# Recognising a helical face on a DUF465 domain-containing protein

A helical surface that mixes charged, polar and hydrophobic side chains poses an awkward problem: a partner must cover it closely while compensating the polar groups it takes out of water. Such a surface, on a DUF465 domain-containing protein from Alphaproteobacteria, was the target of a 71-residue minibinder.

Target sequence: MAAPHAIHEEFPEDGTLIHRLKVSDSRFARLLEDYDAVNDEVAGAESRQTPMSEEAEAELRRKRTALKDEIARMLATARG

Starting binder: SVEAIARAIREMRAARSAEGVADALEKIEKVKSLADKRRLYQMLLDLGELIDDKLTISTMRSWIAKVDAQS

All structures here were predicted, and every binding outcome was computed from them rather than measured.

At the start, the binder's helices 2 and 4 flanked the target's His19, while salt bridges reached the target's Arg20, Lys22 and Asp40. Each round made replacements in the current lead, the best binder up to that point.

## The face of helix 2 and the loop before helix 4

Computationally, the binder carrying Ala22→Gln + Asp53→Gln bound far less favorably than the starting design. Ala22, in helix 2, had rested against the target's His19 and Arg20, and Asp53, in the loop, had paired with the target's Lys22. The variant had no reliable placement on the target. Crowding or the lost charge could have been responsible, and the starting design remained the lead.

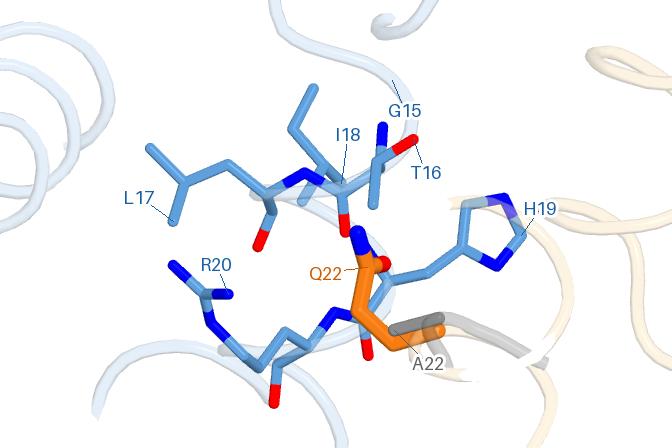
Ala22→Gln, overlaid on the earlier pose near the target's Thr16, His19 and Arg20, with the old side chain gray, the new one orange and target residues blue. In every panel, a dashed line is a polar contact in that particular model; the text goes by what most predictions agree on, which may be fewer bonds.

What Leu25→Trp produced in the second round was weaker predicted binding. Leu25, in helix 2, had lain against the target's Thr16 and His19. The indole kept both and reached Gly15, but the binder's Trp63 lost its hold on that glycine, and its Ala22 shifted from His19 to Thr16. The bulky ring apparently disturbed its neighbours, and it was dropped.

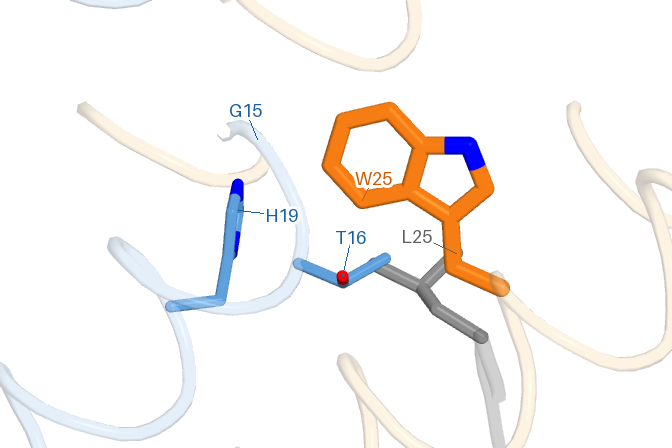
Leu25→Trp beside the target's Gly15, Thr16 and His19.

## Around the target's Thr16, Lys22 and Ile18

For Asp53→Glu + Trp63→Tyr, the model expected binding to rise. The longer acid preserved the salt bridge to the target's Lys22. In helix 4, tyrosine covered the target's Gly15 as tryptophan had, and added hydrogen bonds to both the backbone and side chain of Thr16. The binder's Glu29 also engaged Thr16 and its Ser58 met His8, while its Glu19 stopped packing against Val23 and its Glu26 against Thr16. Better polar pairing plausibly helped, though neither replacement was tested alone. Both were carried forward.

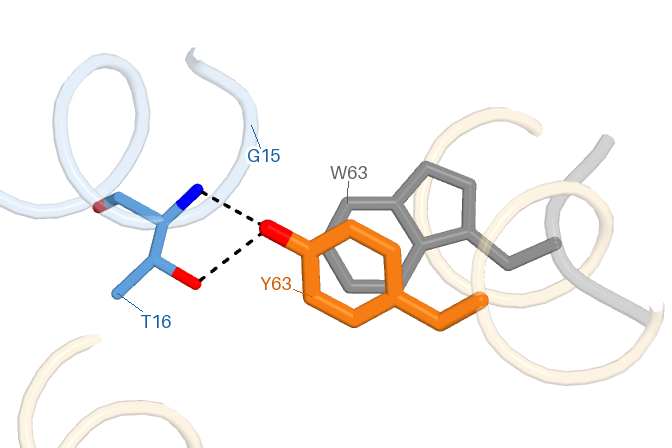
Trp63→Tyr with the target's Gly15 and Thr16.

The next round evaluated Glu53→Asn, and this binder was predicted to bind much more weakly than the current lead. The loop's salt bridge to the target's Lys22 gave way to an uncertain pose. Aspartate and glutamate had both served here, and asparagine is about the size of aspartate, so the missing charge was the likely cause. Glu53 stayed.

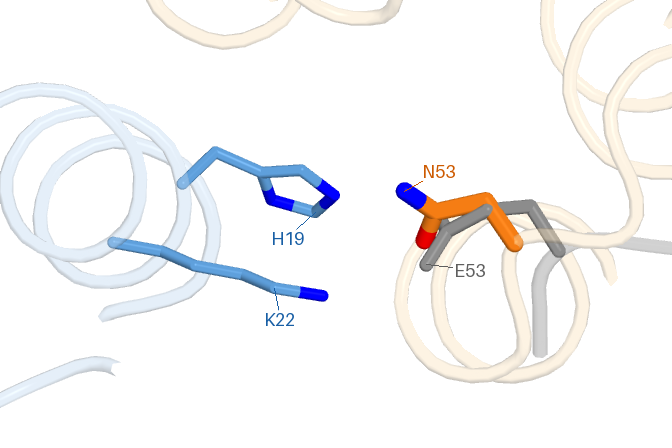
Glu53→Asn near the target's His19 and Lys22.

The Leu55→Glu variant was predicted to bind the target far worse. Leu55, in helix 4, had nestled against the target's Ile18 and His19, whereas the glutamate variant found no convincing pose. A carboxylate is costly to strip of water, and this partly hydrophobic patch probably offered little in return. Leucine was retained.

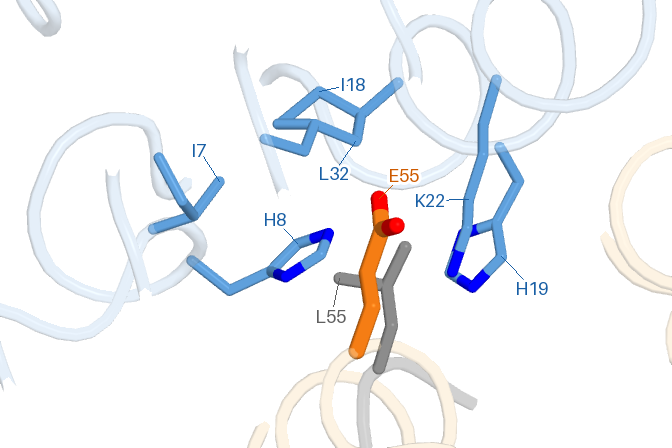
Leu55→Glu among the target's Ile7, His8, Ile18, His19, Lys22 and Leu32.

## The flanks of the target's His19

Computationally, the binder carrying Leu25→Met bound comparably to the current lead. Methionine kept leucine's contact with the target's His19 but exchanged Thr16 for Gly15. The binder's Glu29 let go of Thr16, and its Thr59 of Gly15. A flexible hydrophobic chain of similar volume seemed an adequate substitute, but it brought no advantage and was not adopted.

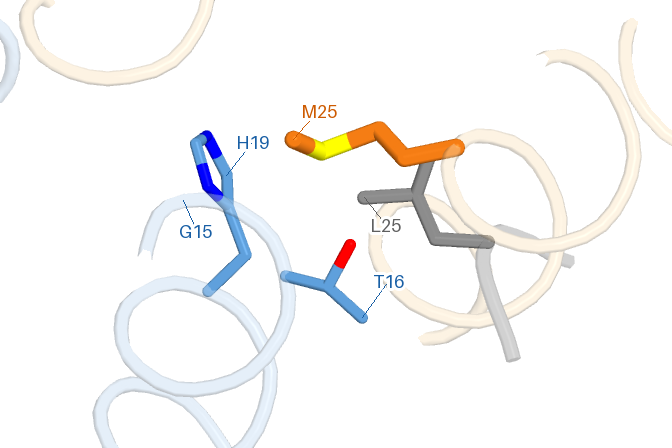
Leu25→Met with the target's Gly15, Thr16 and His19.

Thr56→Leu produced tighter binding in the prediction. Threonine, in helix 4, had only grazed the target's His19, and leucine packed against it. The longer nonpolar side chain, which also suits a helix better, presumably outweighed two lost contacts, from the binder's Ala22 to His19 and from its Leu55 to Ile18. This variant became the current lead.

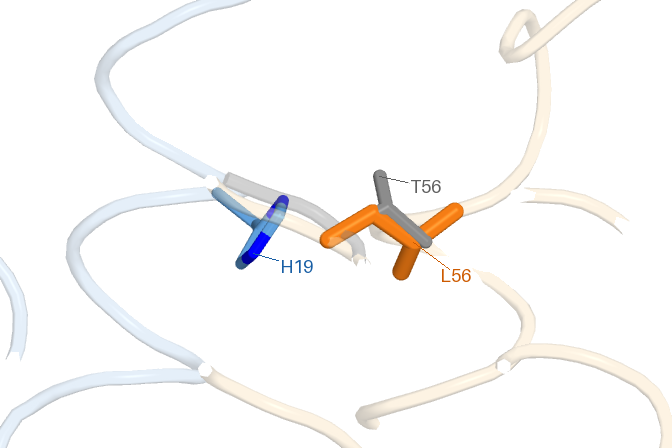
Thr56→Leu beside the target's His19.

For Asp23→Glu + Glu53→Lys, the model expected binding to fall steeply. Asp23, in helix 2, had formed a salt bridge with the target's Arg20, and Glu53 with its Lys22. Afterwards the binder could not be placed reliably. Setting lysine opposite lysine should be repulsive, consistent with the asparagine result, but the longer acid at position 23 may also have contributed. Neither was kept.

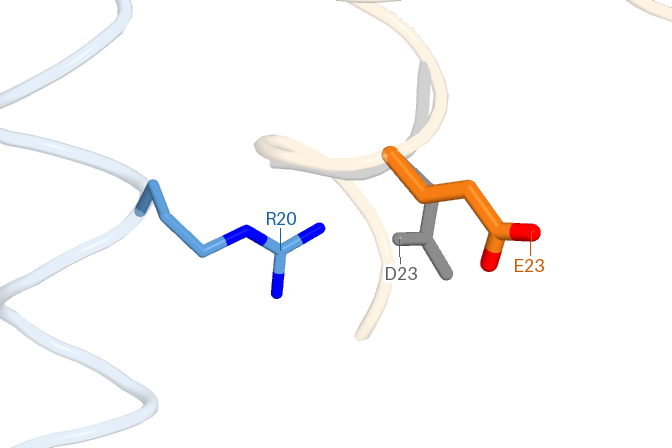
Asp23→Glu, overlaid on the earlier pose, with the target's Arg20.

Val21→Tyr + Ser62→Pro came next, and this binder was computed to bind far more weakly than the current lead. Val21, in helix 2, had touched the target's His19, while Ser62, in helix 4, had packed against and hydrogen-bonded to its His8. No dependable complex emerged. The ring may have been too large, or proline, which lacks both a hydroxyl and a backbone NH, may have disrupted the site. The lead stood.

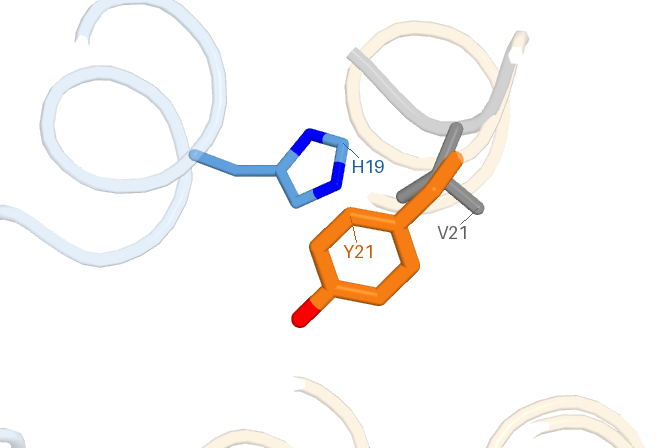
Val21→Tyr next to the target's His19.

The Leu25→Pro variant bound the target much worse in the model. Leucine's packing on the target's Thr16 and His19 was replaced by an unresolved arrangement. Proline probably distorted helix 2 as well as shortening the side chain, and it was rejected.

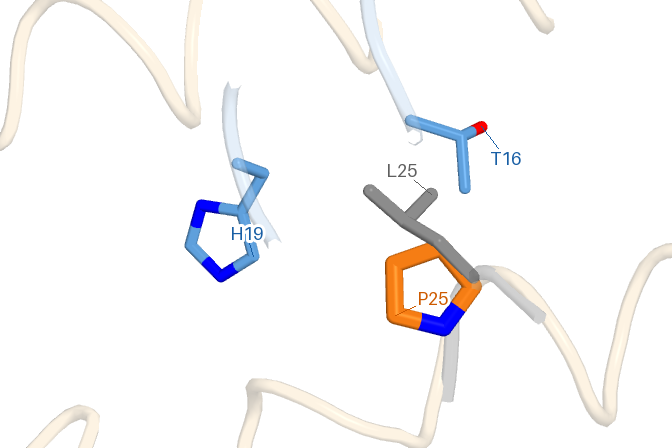
Leu25→Pro with the target's Thr16 and His19.

## Close packing along helices 2 and 4

Computationally, the binder carrying Asp23→Glu + Leu55→Phe compared very unfavorably with the current lead. Asp23 had paired with the target's Arg20, and Leu55 had by then lain against its Ile7 and His19. The variant lacked a credible pose and was discarded. A rigid ring might have overfilled leucine's space, but Asp23→Glu had now appeared in two poorly performing pairs and could not be excluded as the cause.

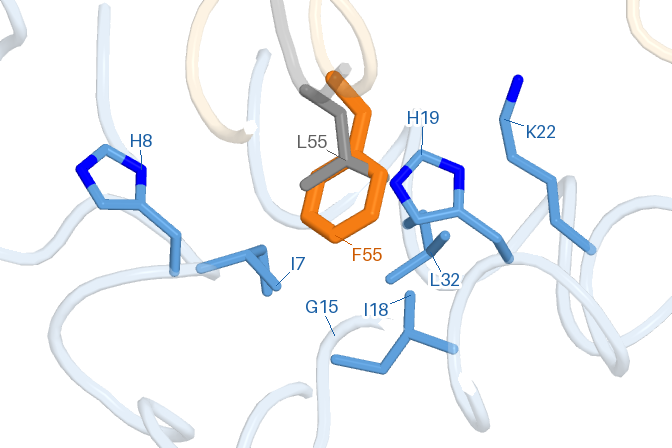
Leu55→Phe surrounded by the target's Ile7, His8, Gly15, Ile18, His19, Lys22 and Leu32.

What Leu25→Ile produced was far weaker predicted binding. Although isoleucine is an isomer of leucine, it yielded no trustworthy pose in place of the contacts with the target's Thr16 and His19. Since methionine had been tolerated and tryptophan had been less damaging, branching next to the backbone, with its poorer helical fit, was a plausible explanation. Leu25 remained.

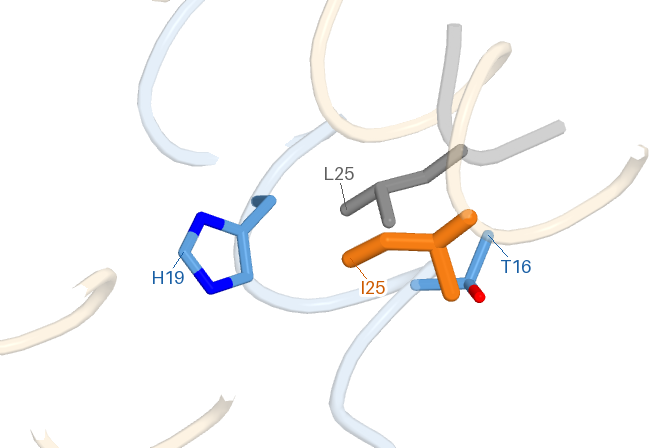
Leu25→Ile against the target's Thr16 and His19.

For Ala22→Ser + Ser58→Pro, the model expected a large drop in binding. Ala22 had packed against the target's Arg20, and Ser58, in helix 4, against its His8. The variant's position on the target was left uncertain. A polar hydroxyl in a close contact or a proline within the helix could each have been at fault, and neither was retained.

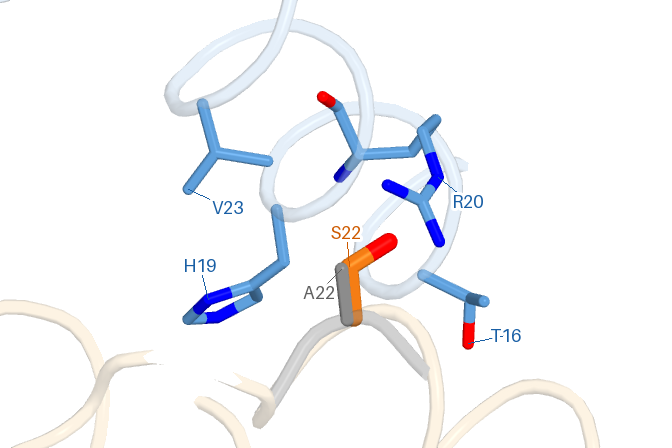
Ala22→Ser, overlaid on the earlier pose, near the target's Thr16, His19, Arg20 and Val23.

## Beside the target's His8, His19 and Arg20

The following round evaluated Ser58→Gly, and this binder was predicted to bind more strongly than the current lead. Glycine scarcely reached the target's His8, which serine had packed against, and the binder's Lys66 lost a salt bridge to the target's Glu13. These contacts did not explain the gain, although extra room may have let the helix settle. The replacement was carried forward.

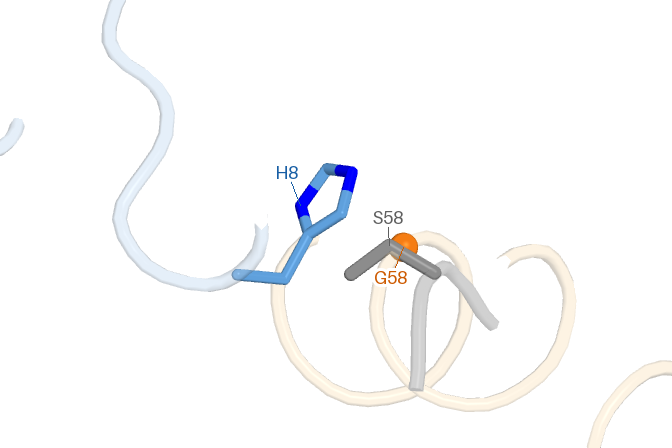
Ser58→Gly next to the target's His8.

The Val21→Trp variant was expected to bind the target far worse. Valine had fitted against the target's His19, but with tryptophan no clear binding mode was found. Taken with the earlier tyrosine-containing pair, this suggested too little room for an aromatic ring. Valine was kept.

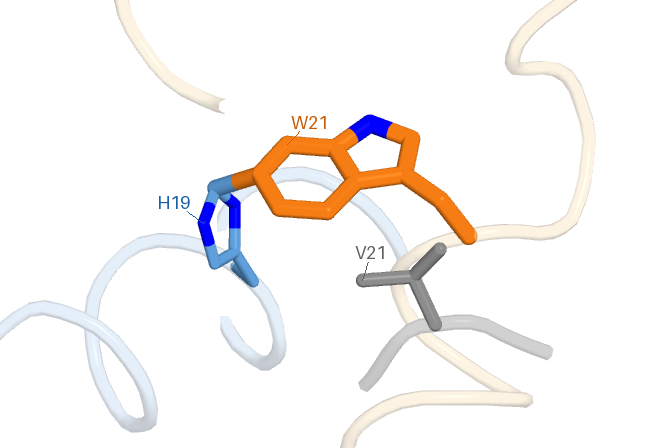
Val21→Trp beside the target's His19.

Computationally, the binder carrying Glu26→Gln bound much less favorably than the current lead. Glu26, in helix 2, had formed a salt bridge with the target's Arg20, whereas glutamine merely brushed Arg20 and Thr16. The binder's Asp23 lost its own bridge to Arg20, though its Ala22 regained contact with His19. With shape nearly unchanged, charge appeared decisive, and glutamate stayed.

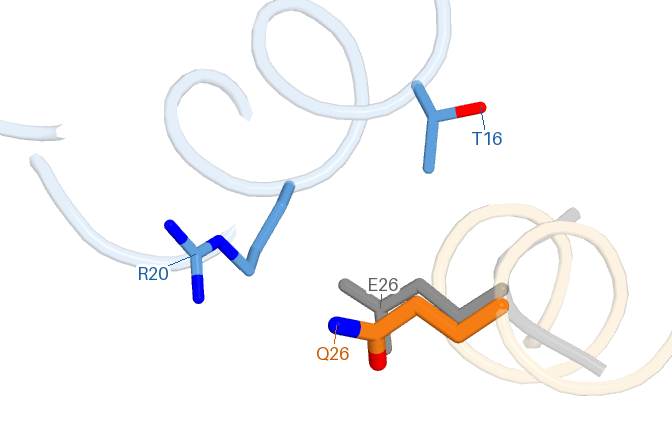
Glu26→Gln with the target's Thr16 and Arg20.

## What the target asks of a binder

The best design combined Asp53→Glu + Thr56→Leu + Ser58→Gly + Trp63→Tyr. It was predicted to bind far better than the starting design, with a confidently modelled interface.

Final binder: SVEAIARAIREMRAARSAEGVADALEKIEKVKSLADKRRLYQMLLDLGELIDEKLLIGTMRSYIAKVDAQS

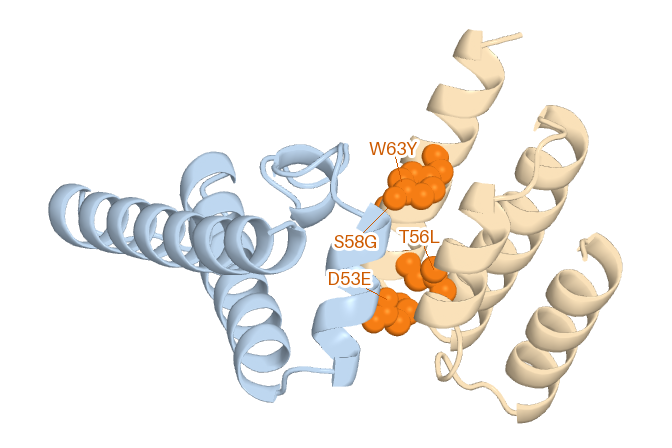
The final complex, with the target pale blue, the binder pale orange and side chains that differ from the start as orange spheres.

The predictions favored enclosing the target's His19 with aliphatic side chains: the binder's Val21, Leu25 (or methionine), Leu56 and Leu55, the last also covering the target's Ile7 and Ile18. The binder's Thr59 supplied a hydrogen bond to His19, and its Tyr63 and Glu29 did so to Thr16. Glycine was preferred to serine at binder position 58.

Around this centre, the predictions favored complementary charges: the binder's Asp23 and Glu26 facing Arg20, an acid at position 53 facing Lys22, and Lys54 facing Asp40. They disfavored neutralising binder positions 26 or 53, placing an acid at 55, tryptophan at 21 or 25, and isoleucine at 25. Every variant with a new proline in an interface helix also fared badly in the model.